# Shaping a minibinder against a NusG-like domain

A phenylalanine on a loop, flanked by a leucine and a proline, marked the binding site on the NusG-like N-terminal domain-containing protein from Nitrospirota. All structures and binding outcomes described here were predicted by computation, and none came from an assay.

Target sequence: MSLSNGLPISRKPARRGPGDAQGDSTMHWYVINTKPHREKEAELQLKRLSVETFLPLLRRSKIIRRMRKTVTGPLFPGYLFARFDLNEHHRAVSYARGVRKIVEFGSTPARVDEELIQGMKTRLCNGYVSLAPRLLAPGQVVKIQDGPLSGFEAVFEREMPDHQRVVLLLRTLAYQARVVVPSEQVANL

Starting minibinder, 90 residues: DIMSAIVLVFWLWIVLPPDFEILGPPKETDDGGAVLEYRANNSFTRIKVKPDKKGYKYLNIIVRKNGKILKEGKYFAKNLSELKEIIKNI

Folding the sequences together gives this model.
């Protein structure tokens, strides 16, 4: 039975902030490092402990076997955010399946302000950041993001008639070469 | 610590222009930092972030348009307010 009103001892005046529960003064957001490719598992296990989580995702299109498919994954691979009382949940969170550790800045667990978490949420659409489609103009400088030429900069010349590949003029230190790559491997600079 | 660099990239992300287009997930670097690449205002921006030994946030920023470097610089930010000002001025 919890009977806080009518207590024989004086209660200090209530503090007001986001949420009016005493837990808000001890509940903070932290950065959680997960095991590789275990972000969803870590999120599930933390939710089972009644820990609030935030796992922002990135949504993008890829061509797989000549089919355009939507693929999603963590925006920050190997990381998610969790809100809990460090003194009460530190061990349970640290040993949750999929969790590697609570991230520290210096020697202190890295707190994340509520404002930052809410700012992130307002920039997502249904929990996703989507890569926008791009229109390329001849002569525009682009970066190759995938495949054996990943990391090189090139000049866009034209789109192939199949509308799935592009012709680039690859410029390196000593030579120029024309290459044909899938459109999804190219990003505007 | 590499994880500290990721937290700094997360701070950076909330101050970016609302219409930015991220070019890929943030990437960790071998020297303990993280890199974010995005487009905004028809320009490409790469930001490398890491804390220094004193706990300040160290940023290397390159802005390009049509392949030409418009701006390149090294910056320090002690807090979110300073980070917002740096981003606002690039």
């Amino acid at each position: 039975m919890s009977l806080s009103n009518g207590l024989p001892i004086s209660r200090k005046p209530a503090r007001r902030g986001p949420g009016d529960a005493q837990g808000d003064s001890t509940m903070h957001w932290y950065v959680i490092n997960t095991k590789p490719h275990r972000e969803k598992e870590a999120e599930l296990q933390l939710k089972r402990l009644s820990v609030e989580t935030f796992l922002p995702l990135l949504r993008r299109s890829k061509i797989i076997r000549r089919m355009r498919k939507t693929v999603t994954g963590p925006l920050f691979p190997g990381y998610l955010f969790a809100r809990f009382d460090l003194n009460e949940h530190h061990r349970a969170v640290s040993y949750a399946r999929g969790v590697r550790k609570i991230v520290e800045f210096g020697s202190t667990p890295a707190r994340v302000d509520e404002e930052l978490i809410q700012g992130m949420k307002t920039r997502l659409c249904n929990g996703y950041v989507s890569l926008a489609p791009r229109l390329l103009a001849p002569g525009q400088v682009v970066k190759i993001q995938d495949g054996p030429l990943s990391g090189f900069e090139a000049v866009f010349e034209r789109e192939m008639p199949d509308h799935q590949r592009v012709v680039l003029l690859l410029r390196t230190l000593a030579y120029q070469a024309r290459v044909v790559v899938p459109s999804e491997q190219v990003a505007n600079l | 610590d590499i994880m500290s660099a990721i937290v700094l990239v997360f701070w950076l992300w909330i101050v970016l222009p609302p219409d930015f287009e991220i070019l890929g997930p943030p990437k960790e670097t071998d020297d303990g930092g993280a890199v974010l690449e995005y487009r905004a205002n028809n320009s490409f921006t790469r930001i490398k972030v890491k804390p220094d030994k004193k706990g300040y946030k160290y940023l290397n920023i390159i802005v390009r348009k049509n392949g030409k470097i418009l701006k390149e610089g090294k910056y320090f930010a002690k807090n979110l307010s300073e980070l917002k000002e740096i981003i606002k001025n690039i």

That phenylalanine, target F76, initially met binder I6, V9 and F10 from the first helix and P26 from a loop. Each variant was made from the running best and compared with it. Residues below are the binder's unless assigned to the target.

## 1. R39S

R39, in the second strand, lay against target N188 and hydrogen-bonded to the backbone of target L189. Introducing R39S lowered predicted affinity, and the swap was dropped. The variant could not be placed reliably. Serine may have been too short to support this edge of the starting pose.

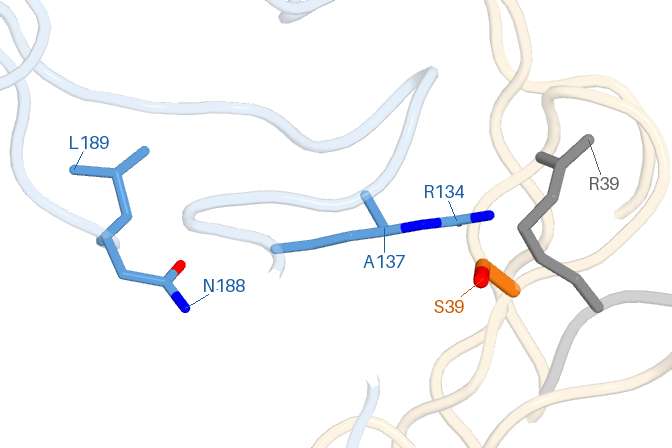
R39S near target R134, N188 and L189, with the old side chain gray, the new one orange and target residues blue. In every panel, a dashed line is a polar contact in that particular model; the description keeps to bonds found in a majority of the models.

## 2. I6T

I6, in the first helix, rested on target F76 and Y79. The I6T variant was predicted to perform worse than the running best and was set aside. No dependable binding geometry emerged. A smaller, polar side chain probably covered the two rings less well.

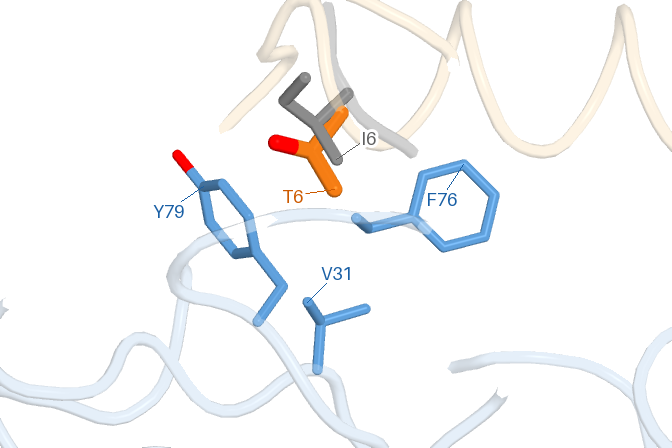
I6T laid onto the earlier pose, with target V31, F76 and Y79.

## 3. P26Q

Loop residue P26 touched target F76. With P26Q, computed affinity increased, giving a new running best. Glutamine contacted target L75 and F76, and its backbone hydrogen-bonded to that of L75. The pose shifted, bringing F10 to target V31 and W13 to target F76. Unlike proline, glutamine has a backbone NH, which may have helped alongside its longer side chain.

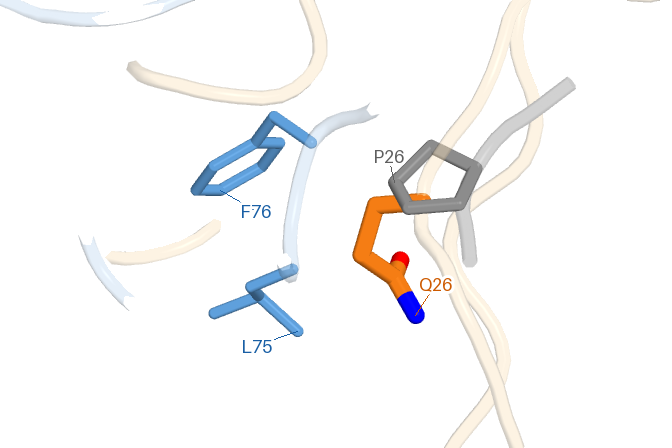
P26Q beside target L75 and F76.

## 4. F10L

From the first helix, F10 reached target V31, F76, Y79, F81 and M120. Introducing F10L weakened modelled binding, so phenylalanine stayed. Leucine kept target F81 and M120 but exchanged the others for V112 and L116. Its branched side chain probably fitted this aromatic pocket less well than a flat ring.

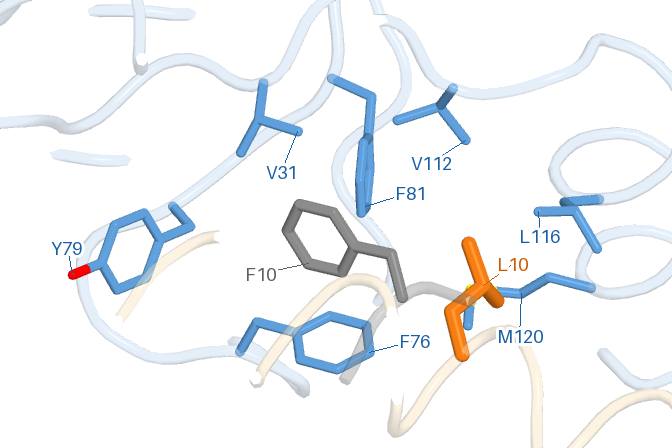
F10L among target V31, F76, Y79, F81, V112, L116 and M120.

## 5. F10Y, L23K, E28K and L80A

F10 occupied the pocket, loop residue L23 made a backbone hydrogen bond to target R134, strand residue E28 grazed target Y79, and L80 in the second helix met target F105. This variant performed far worse in prediction and was discarded, having yielded no reliable pose. Burying a tyrosine hydroxyl could have been costly, but no swap was isolated.

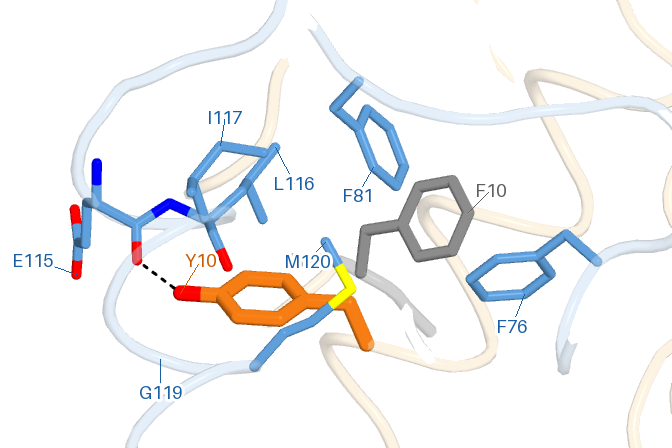
F10Y near target F76, F81, L116 and M120.

## 6. I22L

Loop residue I22 leaned on target V129. With I22L, expected affinity increased, and the swap was carried forward. Leucine reached both target V129 and L131 and formed a backbone hydrogen bond with the backbone of target A132, while E37 gained a salt bridge to target R134. Moving the side-chain branch outward plausibly let the two backbones approach.

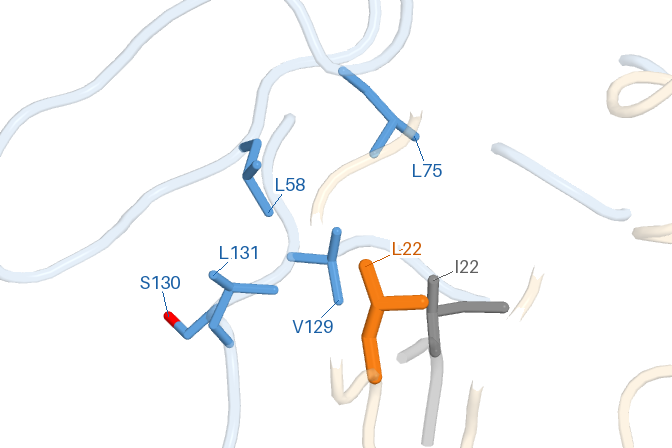
I22L with target V129, S130 and L131.

## 7. W11R

W11, in the first helix, covered target V112 and L116. Introducing W11R sharply lowered predicted affinity, and the variant was rejected. Arginine retained only target L116, and the shifted binder lost contacts from I6 to target F76 and F20 to target V129. In this background, the broad indole probably steadied the helix on a nonpolar surface.

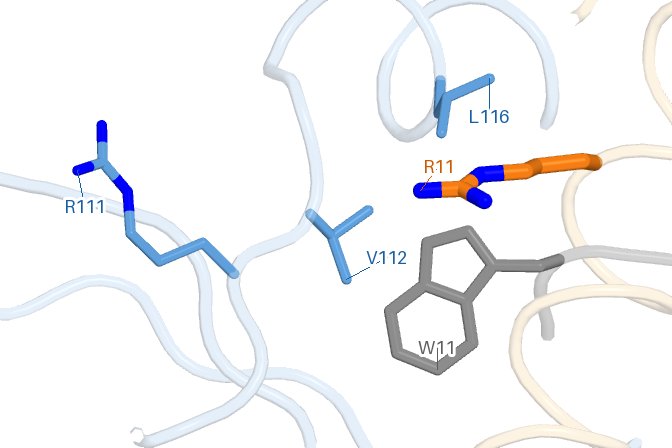
W11R beside target R111, V112 and L116.

## 8. L70I

L70, in the fifth strand, had no lasting contact with the target. The L70I variant was computed to bind far worse and was not kept. Isoleucine also stayed off the interface, yet F10 lost target V31 and W13 lost target F76. Local contacts did not explain the shift.

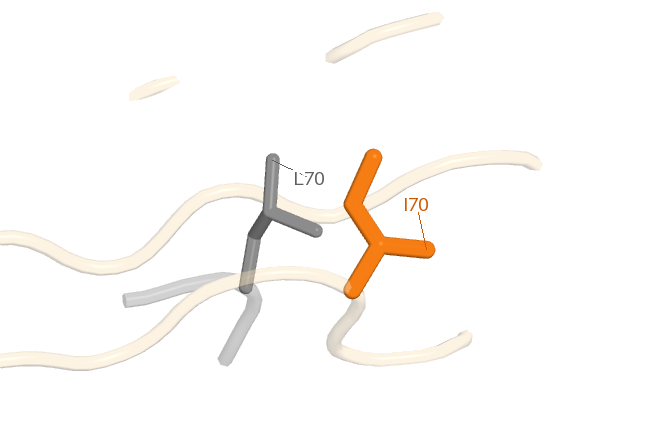
L70I, with the old binder laid onto the new pose and no target residue close enough to draw.

## 9. Q26G

Q26 lay across target L75 and F76. With Q26G, modelled affinity fell steeply, so glutamine remained. Glycine hydrogen-bonded to the backbone of target L75 but supplied no packing. That bond alone was apparently insufficient, and the loop may have needed a side chain for contact or restraint.

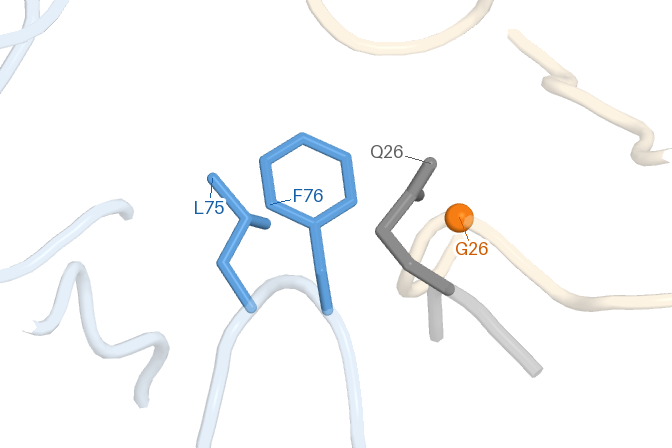
Q26G beside target L75 and F76.

## 10. W11R, W13F, Q26P and R39Y

W11 touched target V112 and L116, while its helical neighbour W13 met target L75, F76, M120 and R123. Q26 contacted target L75 and F76, and R39 engaged target L135 and the P133 backbone. Introducing these swaps raised predicted affinity, and all four entered the running best.

F13 kept the tryptophan's partners, adding target V129 and a backbone hydrogen bond to target R123. R11 touched target L116, P26 touched target F76, and Y39 made no persistent contact. V7 gained target F105, and I14 gained target L116 and G119. The smaller ring at position 13 may have let the helix reseat, but no single swap could be credited, and W11R alone had been strongly unfavorable.

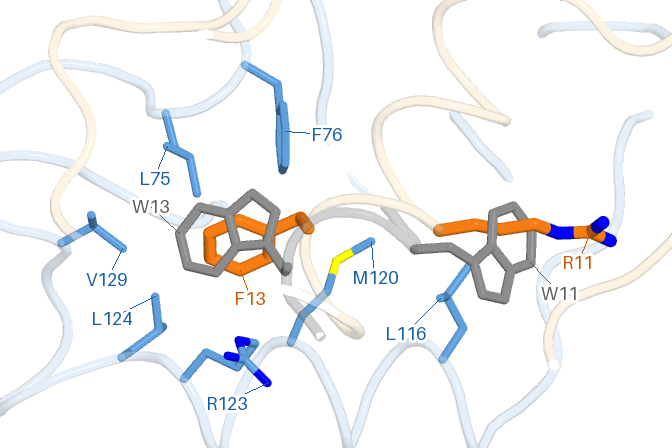
W13F and W11R near target L75, F76, L116, M120 and R123, with the old binder laid onto the new pose.

## 11. V7F, I14F, P18D and F20Y

In the helix, V7 met target F105 and I14 engaged target L116, G119, M120 and R123. In the following loop, P18 brushed target R123 and F20 covered target R123 and V129. The variant was predicted to perform far worse and was dropped. D18 formed a salt bridge with target R123, but F7 disengaged, F14 kept only target G119, and Y20 merely skimmed target R123. The bulkier helix may have fitted poorly.

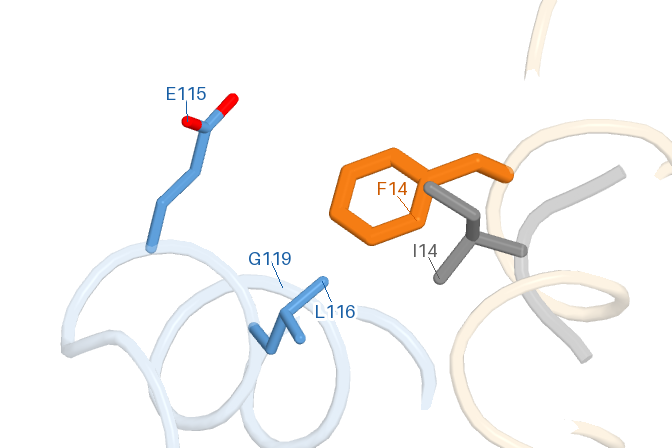
I14F near target E115, L116 and G119, with the old binder laid onto the new pose.

## 12. F10M, F13I, F20L and E21T

F10 filled the pocket, F13 spanned target L75, F76, M120, R123 and V129, F20 shared the last two, and loop residue E21 had no regular partner. With these swaps, computed affinity stayed about level, and the running best stood. M10 met target F76, F81, L116 and M120. I13 and L20 covered less than the rings had, while T21 reached target S130, L131 and A132, perhaps compensating.

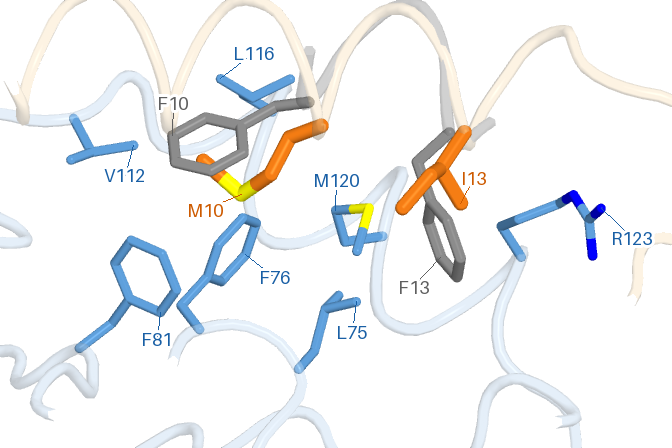
F10M and F13I near target L75, F76, F81 and M120, with the old binder laid onto the new pose.

## 13. A40V

A40, in the second strand, did not consistently touch the target. Introducing A40V reduced expected affinity, so alanine stayed. Valine found no partner either, and the pose moved, separating I6 from target Y79 and V7 from target F105. The effect was presumably indirect.

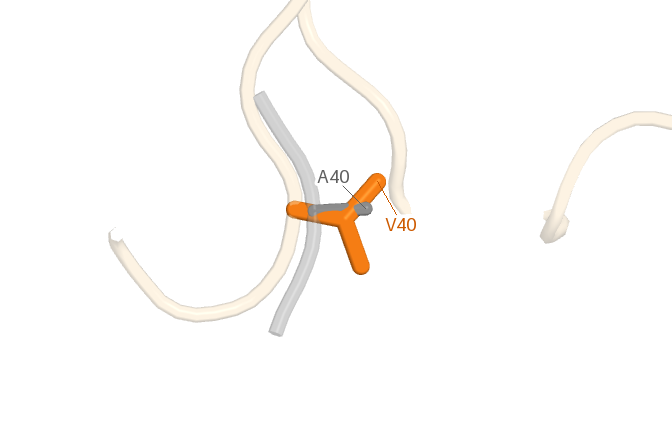
A40V, with the old binder laid onto the new pose and no target residue within drawing range.

## 14. L22F, E28L, Y39R and K48H

L22 engaged target V129 and the A132 backbone, and E28 hydrogen-bonded to target Y79. Strand residues Y39 and K48 lacked stable partners. The variant fared far worse in the model and was discarded. F22 kept the backbone bond but lost target V129, L28 and H48 made no lasting contact, and R39 only grazed target A132 and L135. The losses at positions 22 and 28 could both have contributed.

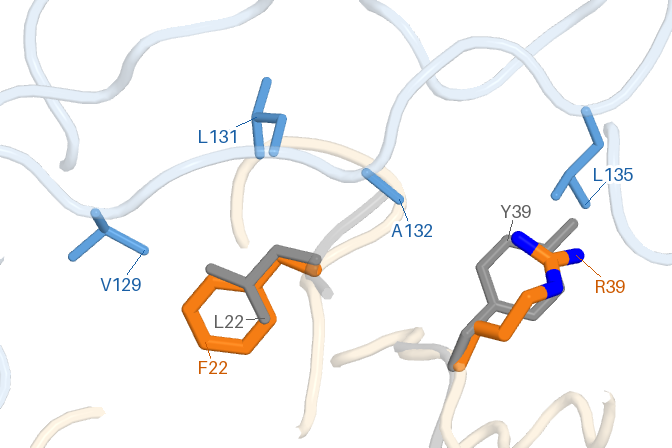
L22F and Y39R near target V129, L131, A132 and L135, with the old binder laid onto the new pose.

## 15. V9A

V9, in the first helix, sat against target F76. With V9A, predicted affinity decreased, and valine was retained. Alanine still touched the ring, but M3 and V7 lost target F105, and F10 lost target V31. Valine's bulk probably helped set the helix's position.

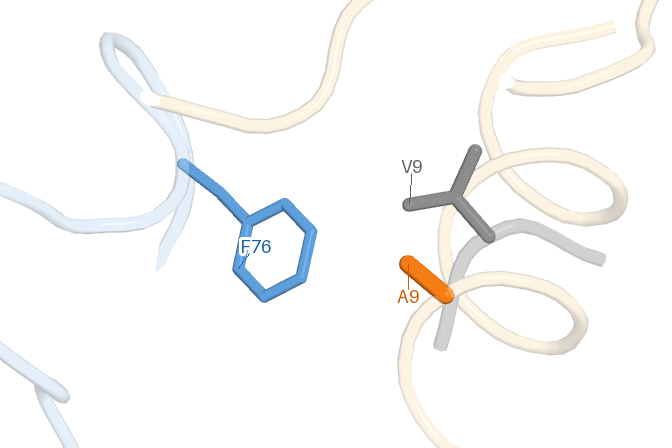
V9A beside target F76.

## 16. I62T

I62, in the fourth strand, made no sustained target contact. Introducing I62T left modelled affinity about the same, and the swap was not adopted. Although the pose shifted, threonine likewise stayed off the interface, which may explain the tolerance.

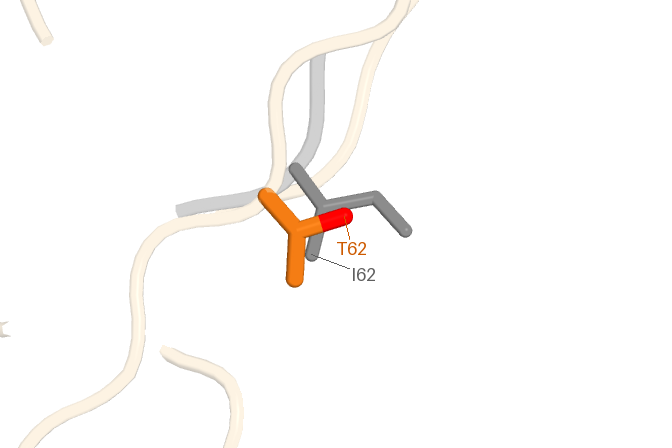
I62T, with no target residue near enough to draw.

## 17. I2P

I2, in the N-terminal loop, brushed target F105. The I2P variant was predicted to perform on par with the running best, which was retained. Proline touched the same ring just as lightly in a shifted pose, suggesting that this position contributed little.

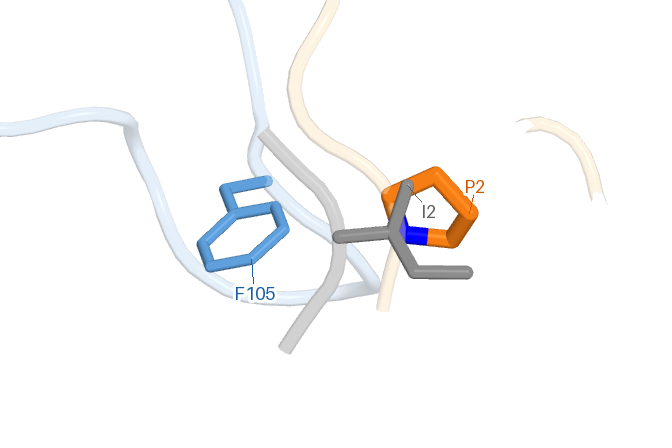
I2P beside target F105.

## 18. I6D, F10M, I14V and G24I

I6 contacted target Y79, F10 occupied the pocket, and I14 lay on target L116, G119 and M120. Loop residue G24 skimmed target R60 and L131. With these swaps, computed affinity dropped sharply, and the variant was rejected. D6 hydrogen-bonded to target Y79, M10 lost target V31, V14 kept its partners, and I24 only brushed target L131. Placing aspartate's charge on a nonpolar face was a plausible cost, though it was not tested alone.

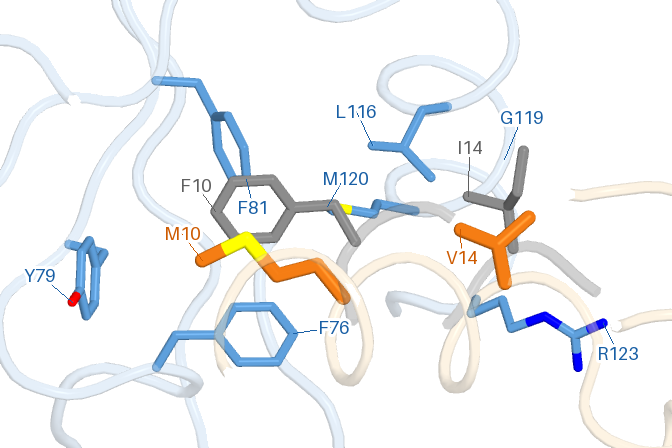
F10M and I14V among target F76, Y79, F81, L116, G119 and M120.

## The final design and what the target favored

Variant 10 was the overall best and was predicted to bind far better than the start, through a confidently modelled interface. It carried W11R, W13F, I22L and R39Y, with position 26 restored to proline.

Final sequence: DIMSAIVLVFRLFIVLPPDFELLGPPKETDDGGAVLEYYANNSFTRIKVKPDKKGYKYLNIIVRKNGKILKEGKYFAKNLSELKEIIKNI

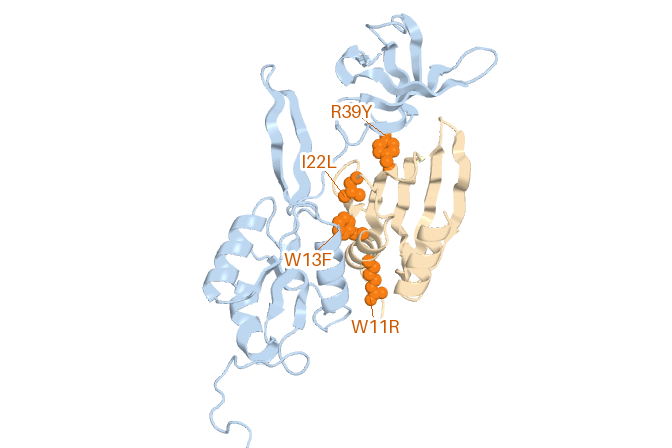
The final complex, with the target pale blue, the binder pale orange and side chains that differ from the start as orange spheres.

The predictions favored a closely fitting hydrophobic helix. F10 suited the pocket of target V31, F76, Y79, F81 and M120, and F13 bridged target L75, F76, M120 and V129, although methionine and isoleucine were tolerated there in one combination. Medium-sized aliphatic residues served at positions 6, 7, 9 and 14, while the backbone at 13, 14, 16 and 17 hydrogen-bonded to target R123.

Beyond the helix, the models favored leucine at 22, beside target V129 and paired with the target A132 backbone, and glutamine or proline at 26 over target F76. The best design also kept F20 on target R123 and V129, and E28 bonded to target Y79.

The predictions argued against polarity at 6, alanine at 9, leucine at 10, glycine at 26 and, less certainly, added bulk at 7 and 14. Swaps at 11 and 39 needed judging in context, and even conservative changes away from the interface, at 40 and 70, weakened predicted binding.